Q: A tyrosine on one of the target's helices has binder side chains gathered all around it. The target is a putative archaeal flagellar protein D/E from Halolamina pelagica, possibly just one domain, and the design is an 84-residue minibinder.

Target sequence: MLLETIPDGYAGEVLVMEWLATLMERSGPAGAFRAVDYYENVGWISPTVEQRLVDVIGGPALDVFVDPTQPREPTAEEHAVSHEYLRVMARMNEI

Starting binder: SPKEQSPEIIEKFRKDIFDIGLNEEQADILIKKHEEQVGKGTYIEEDENGNNKYIINGKEISISFFLYYYYRFLSEEDKAIILQ

Modelled complex:
């Protein structure tokens, strides 16, 4: 398990918003939902973290950053970027 | 708009930023960015109770997401200060 909980405080919220906005700009909400489901299935994130991310993806806040005309599957490179965000947040939880 | 720039609204905005756990330096950075971006699809208005409502492109959103909107336009140095 790489990330069991989102870091407390605004810094954790910003990292989640930045990560998911980047992912949704490239893959759209459908691609982002599939990505976070995959991350839970492979044990990168806990079910609690997955649910939090699903709520953010489905919420209204990130609509302003999404281009709805360009949904696609995330690439291996985008998954590597996701892994780096998770590593950073896991490190924040250890401090 | 003159309403968005009133000292009263800015002081309430500052208080709301403190309430989510940011410090004075972080608040100053985000408020300055807000003042630079006035009239570009973001604004603050008062609700019926006198509390601030935060709006992007006609949608009411949380202060956390409102501040993230400005965070994206910060220099790398200022971003690091927000993430301390």
């Amino acid at each position: 398990m790489l990330l069991e909980t989102i870091p407390d405080g605004y810094a954790g919220e910003v990292l989640v918003m930045e990560w998911l906005a980047t992912l949704m700009e490239r893959s759209g909400p459908a691609g982002a939902f599939r990505a976070v489901d995959y991350y839970e299935n492979v044990g990168w994130i806990s079910p609690t973290v997955e649910q939090r991310l699903v709520d953010v993806i489905g919420g209204p806040a990130l609509d302003v950053f999404v281009d709805p005309t360009q949904p696609r599957e995330p690439t291996a490179e985008e998954h590597a970027v996701s892994h780096e965000y998770l590593r950073v947040m896991a490190r924040m939880n250890e401090i | 708009s003159p309403k968005e720039q009133s000292p009263e609204i800015i002081e309430k905005f500052r208080k709301d930023i403190f309430d989510i756990g940011l410090n004075e330096e972080q608040a100053d950075i985000l408020i300055k960015k807000h003042e630079e971006q006035v009239g570009k699809g973001t604004y603050i208005e008062e609700d019926e109770n006198g509390n601030n409502k935060y709006i992007i492109n006609g949608k009411e959103i949380s202060i956390s997401f409102f501040l993230y909107y400005y965070y994206r336009f910060l220099s790398e140095e200022d971003k690091a200060i927000i993430l301390q």

How do the two meet?

A: That tyrosine is target Y10, surrounded by binder I20, L22, S64, L67, Y68 and I82. The binder's third helix also lies against target V14, M17, A61 and F65. Nothing here is measured in a lab: both the structures and the verdicts on mutations are computer predictions. Each round modifies the running best, and its mutations carry forward only if they improve on it.

Q: S64D/L67Q: good idea or bad idea for binding?

A: Bad idea; predicted binding drops sharply. Binder S64 hydrogen-bonds to target Y10 and E13, and L67 rests against Y10. The variant has no reliable placement, perhaps because aspartate repels E13 and glutamine is too polar a neighbor for the ring.

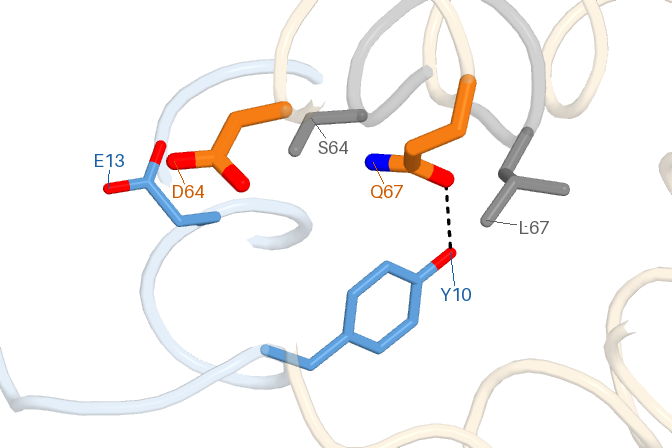
S64D/L67Q beside target Y10 and E13, with old side chains gray, new ones orange and target residues blue. In every panel, a dashed line is a polar contact in that particular model; the description keeps to bonds found in a majority of the models.

Q: L22V/R72L: keep or toss, binding-wise?

A: Either, as predicted binding is about the same, so the starting design stays. Binder loop residue 22 still meets target Y10, and helix residue 72 still meets target F65. New contacts with target V14 and L15 may offset losses that include binder K59's salt bridge to target D63.

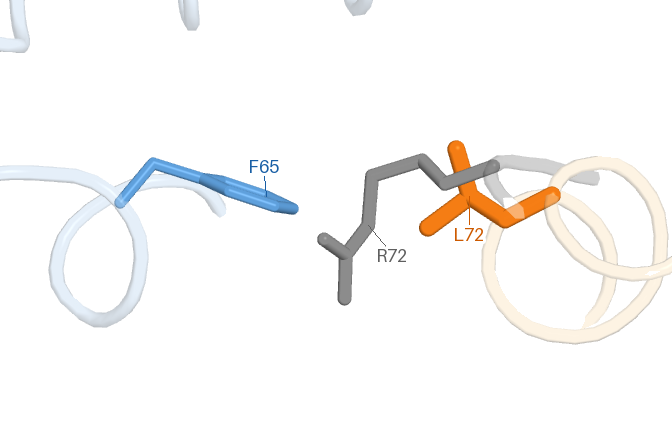
R72L next to target F65.

Q: What does L67M/Y68F do to the strength of the complex?

A: Strengthens it in the prediction, making this the running best. M67 stays against target Y10. F68 keeps the backbone hydrogen bond to Y10 and the contacts with target M17, E18 and F65, and adds V14. Binder F65 also reaches target F65. A ring without a hydroxyl may suit this largely nonpolar patch, though either mutation could be responsible.

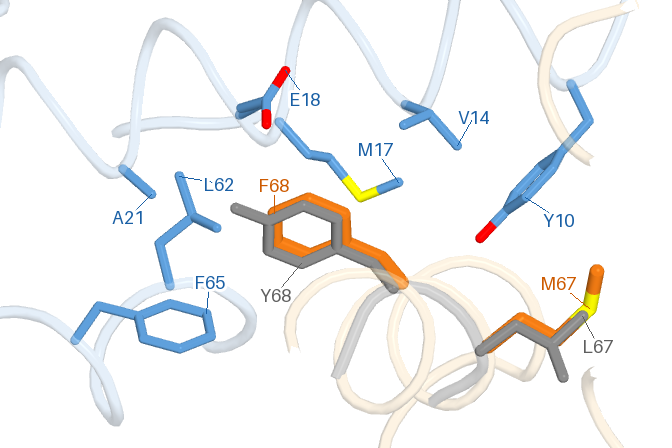
L67M/Y68F among target Y10, V14, M17, E18 and F65.

Q: Suppose someone swapped in F65L/R72I/L83W. Would that be an upgrade for binding?

A: No, a steep predicted downgrade, with no dependable docking. In the running best, binder F65 touches target A61, L62, V64 and F65, R72 pairs with target E25, and L83, on the fourth helix, meets target A11 and V14. Isoleucine cannot form that salt bridge, and tryptophan may be too bulky.

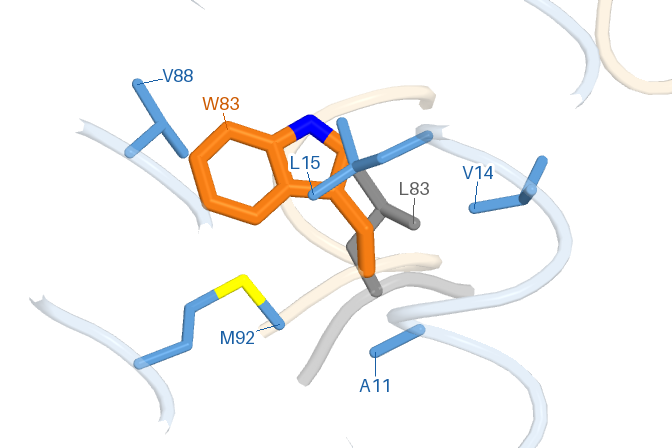
L83W near target A11, V14 and L15.

Q: Is Y71F/L83K likely to be harmful to binding?

A: Yes, very harmful by the prediction. F71, on the third helix, still touches target V14. K83 gains a salt bridge to target E18 but leaves A11, and binder R72 loses its bridge to E25. The new charge pair apparently cannot make up for what is lost.

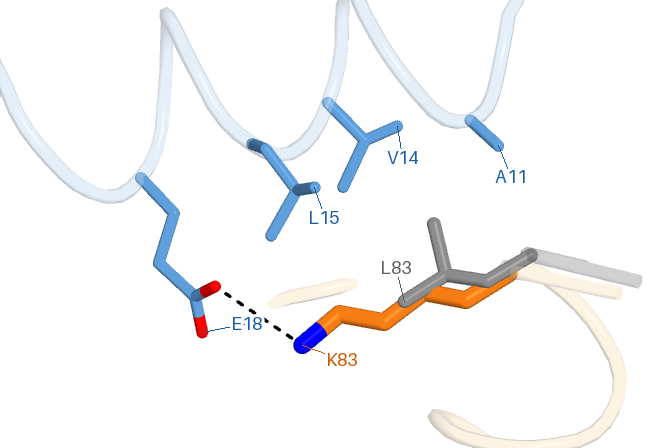
L83K with target A11, V14, L15 and E18.

Q: F65W/F68L: good or bad for binding?

A: Bad; computed binding falls a long way, and the binder's position becomes uncertain. Leucine probably cannot cover the stretch from target V14 to F65 as F68 does, while tryptophan may crowd target A61 and L62.

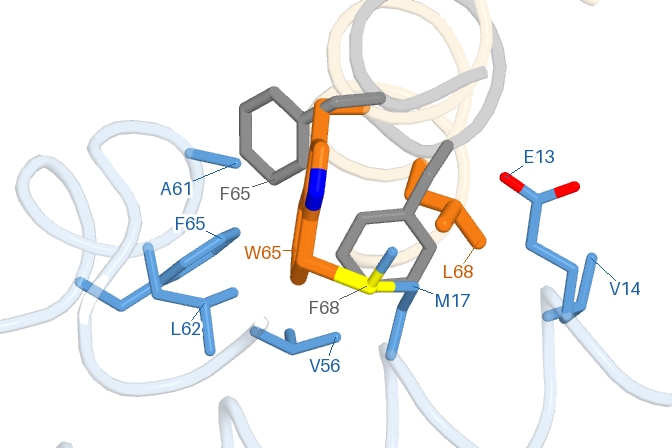
F65W/F68L near target V14, M17, A61, L62 and F65.

Q: Keep or toss N57I/F65I?

A: Toss; predicted binding worsens. Binder loop residue N57 only grazes target V64, and isoleucine there finds no lasting partner. I65 retains target A61 but gives up L62, V64 and F65. That might matter, but the two mutations cannot be judged apart.

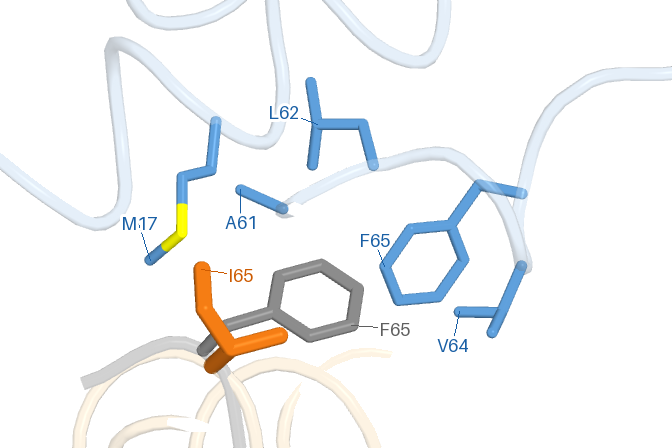
F65I facing target A61, L62, V64 and F65.

Q: What does I61R/Y71V do to the complex?

A: Weakens it greatly in the prediction, leaving no trustworthy arrangement. Binder loop residue I61 has no regular target partner, so arginine might disturb the binder's own fold. Valine may be too short to replace Y71 against target V14.

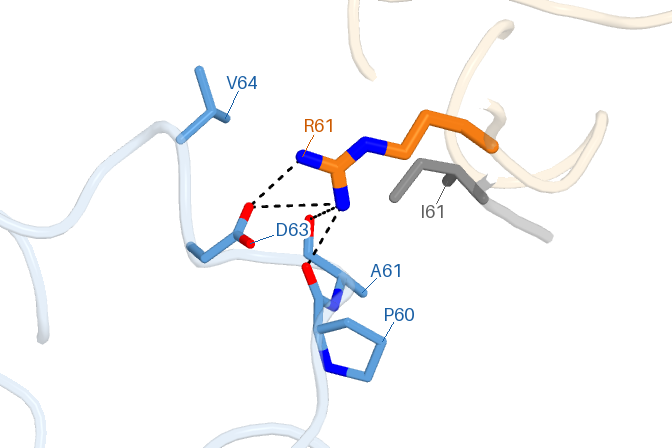
I61R near target P60, A61, D63 and V64.

Q: Would K59D/F65Y/M67F be an upgrade?

A: No, a major predicted downgrade, and the binding geometry is unresolved. Aspartate puts a like charge where binder K59 pairs with target D63. Y65 brings a hydroxyl to a nonpolar patch, and F67 sets a rigid ring beside target Y10. Any of these could contribute.

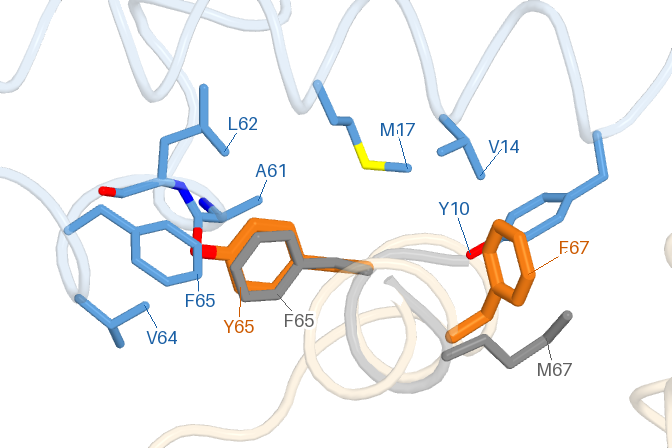
F65Y/M67F laid onto the earlier design's pose, with target Y10, A61, L62, V64 and F65.

Q: Is F65V/F73K likely to harm binding?

A: No, it is predicted to help greatly and becomes the running best. V65 touches only target A61, while binder F68 gains target L62 and binder L83 loses V14. Position 73, on the third helix, has no steady target contact either way. A smaller residue 65 might let F68 settle in, but I65 also touches only A61 and that variant fares worse, so the contacts do not explain the gain.

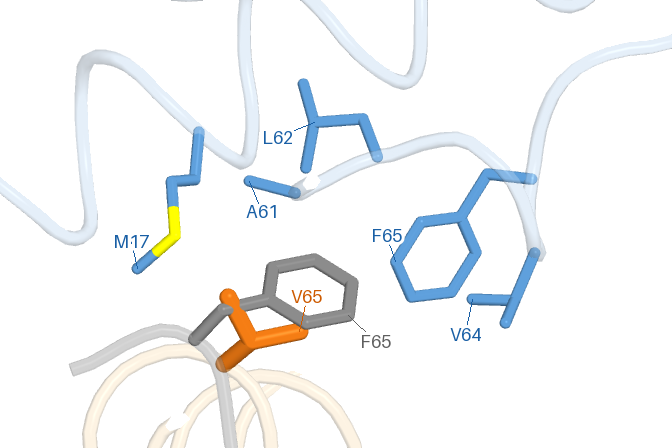
F65V beside target M17, A61, L62, V64 and F65.

Q: Good idea or bad idea: K59E/M67Y?

A: Bad idea; expected affinity plunges, and no convincing complex emerges. Binder K59 by now has no steady partner, though glutamate could be repelled by target D63. As in the M67F variant, a ring at 67 may fit poorly against target Y10.

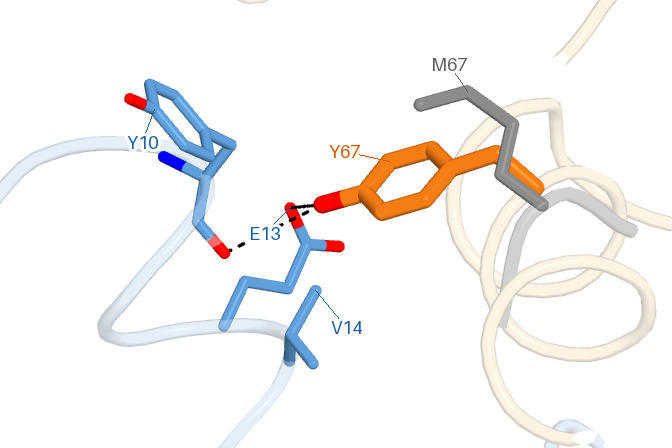
M67Y near target Y10, E13 and V14.

Q: L22M/F68M/R72L: keep or toss?

A: Toss; modelled binding is far worse, and the binder sits differently. M22 still meets target Y10, but M68 loses the backbone hydrogen bond to it and lies against target M17, L20, A21 and V56. L72 cannot pair with target E25. Since R72L is tolerated in an earlier combination, suspicion leans toward the lost ring at 68.

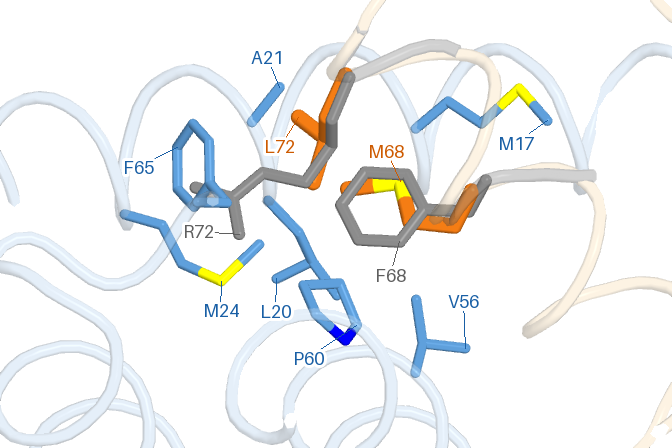
F68M/R72L with the old binder laid onto the new pose, near target M17, L20, A21, V56, P60 and F65.

Q: How does I56D/S64V/M67R affect the strength of the complex?

A: It weakens severely in the prediction, with no clear docking position. Valine lacks the hydroxyl that binder S64 offers target E13. The other mutations put charges on nonpolar contacts: strand residue 56, which brushes target V64, and residue 67, against target Y10.

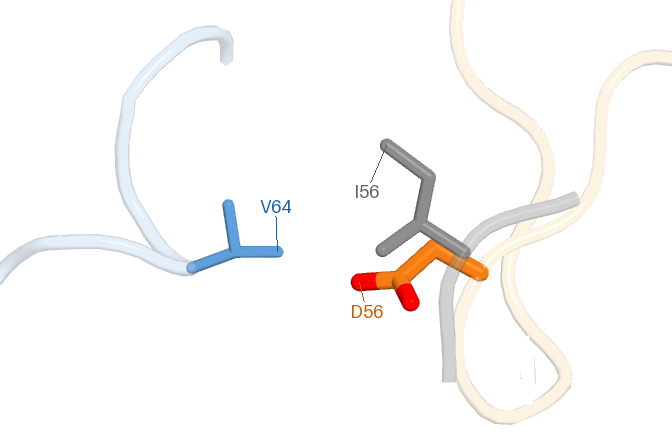
I56D laid onto the earlier design's pose, beside target V64.

Q: Suppose L22Q/I82L goes in. An upgrade?

A: No, a large computed downgrade. Q22 still touches target Y10 but is polar, and L82, on the fourth helix, loses hold of that ring. Binder Y71 gains a hydrogen bond to target E18, which seems poor compensation for a weaker nonpolar enclosure of Y10.

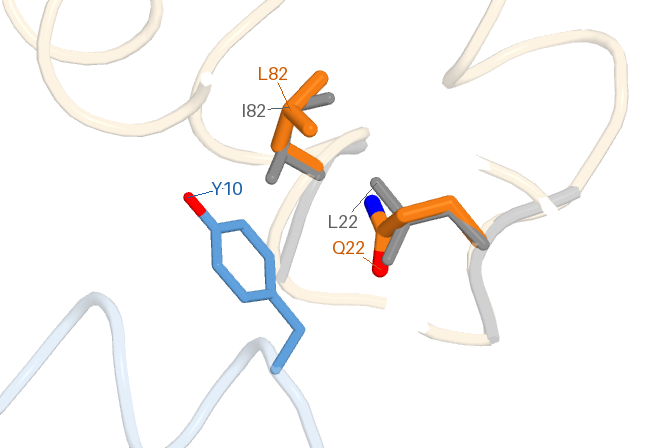
L22Q/I82L around target Y10.

Q: Is S64E/I82T/L83S likely to be harmful?

A: Yes, predicted binding suffers badly, and the binder cannot be placed with any certainty. Glutamate brings an acid toward target E13, as aspartate does in the first round. T82 and S83 also remove nonpolar surface from target Y10, A11 and L15.

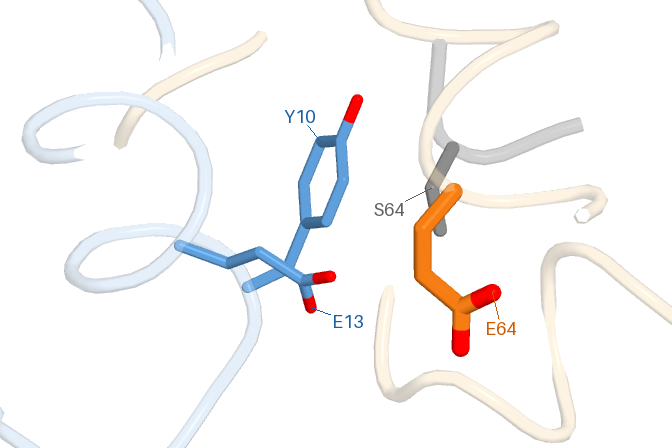
S64E beside target Y10 and E13.

Q: I55Y/K59V/L83V: good idea or bad?

A: Good idea; predicted affinity rises, and this becomes the running best. V59 gives the binder's loop a nonpolar contact with target V64, V83 keeps target A11 and L15, and strand residue 55 still has no steady partner. Binder V65 gains target F65 as R72 lets go of it. The V59 contact is a plausible cause, though it is not tested alone.

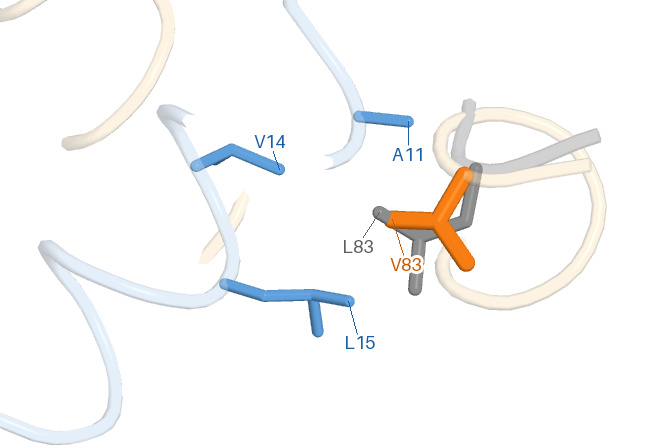
L83V against target A11, V14 and L15.

Q: Keep or toss M67I/Y71N/K79H?

A: Toss; predicted binding is much worse, without a credible bound position. Binder Y71 lies along target V14 and E18, and K79, on the fourth helix, forms a salt bridge with E18. Small asparagine and mostly uncharged histidine probably replace neither, and branched isoleucine may fit target Y10 less well than methionine.

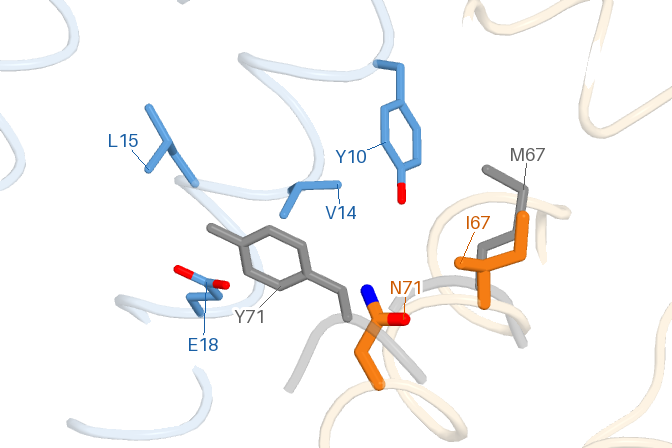
M67I/Y71N near target Y10, V14, L15 and E18.

Q: What does F68N/Y71F do to the complex?

A: Weakens it drastically in the prediction, and the docking is again in doubt. Binder F68 spans target V14, M17, E18, A21, L62 and F65, which small, polar asparagine is unlikely to manage. Y71's lost hydroxyl may matter too.

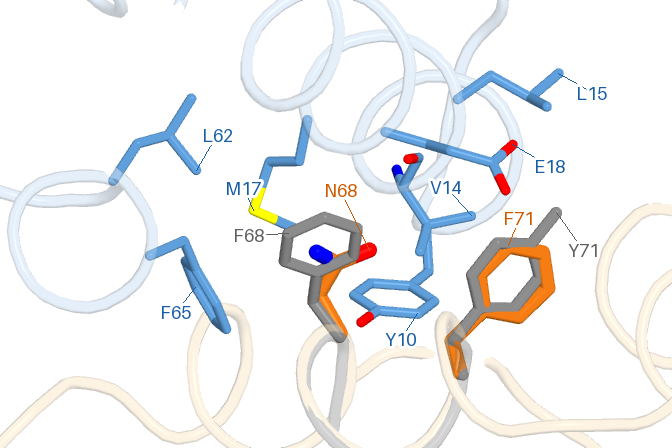
F68N/Y71F laid onto the earlier design's pose, with target Y10, V14, M17, E18, L62 and F65.

Q: Which design comes out best overall?

A: The one carrying L67M/Y68F, F65V/F73K and I55Y/K59V/L83V. It is predicted to bind far better than the start, and its modelled interface is confident.

Final binder: SPKEQSPEIIEKFRKDIFDIGLNEEQADILIKKHEEQVGKGTYIEEDENGNNKYYINGVEISISVFMFYYYRKLSEEDKAIIVQ

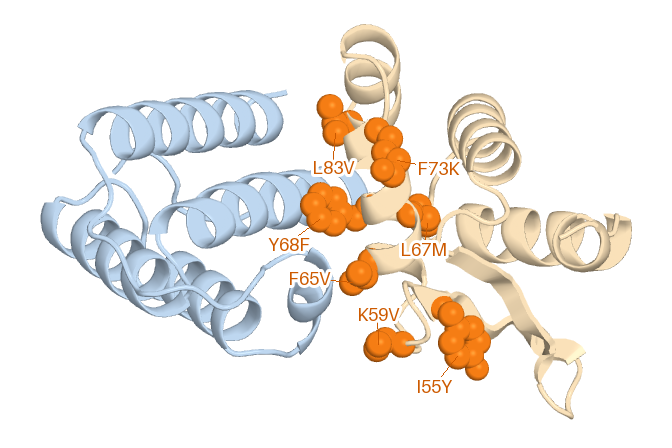
The final complex, with the target pale blue, the binder pale orange and side chains that differ from the start as orange spheres.

Q: So what does this target want from a binder?

A: The predictions favor a nonpolar enclosure for target Y10, built from binder I20, L22, M67 and I82, with S64 hydrogen-bonding to target Y10 and E13. They favor phenylalanine at binder 68, bridging target V14 and M17 to L62 and F65, with Y71 alongside. Compact nonpolar residues suit the flanks: binder I56 and V59 at target V64, V65 at target A61 and F65, and V83 at target A11 and L15. Binder R72 and K79 supply positive charges for target E25 and E18.

Because the mutations come in groups, each warning is an inference. The predictions argue against acids at binder 59 or 64, rings or strongly polar residues at 67, losing the ring at 68, replacing Y71 or I82, and polar or very bulky side chains at 83.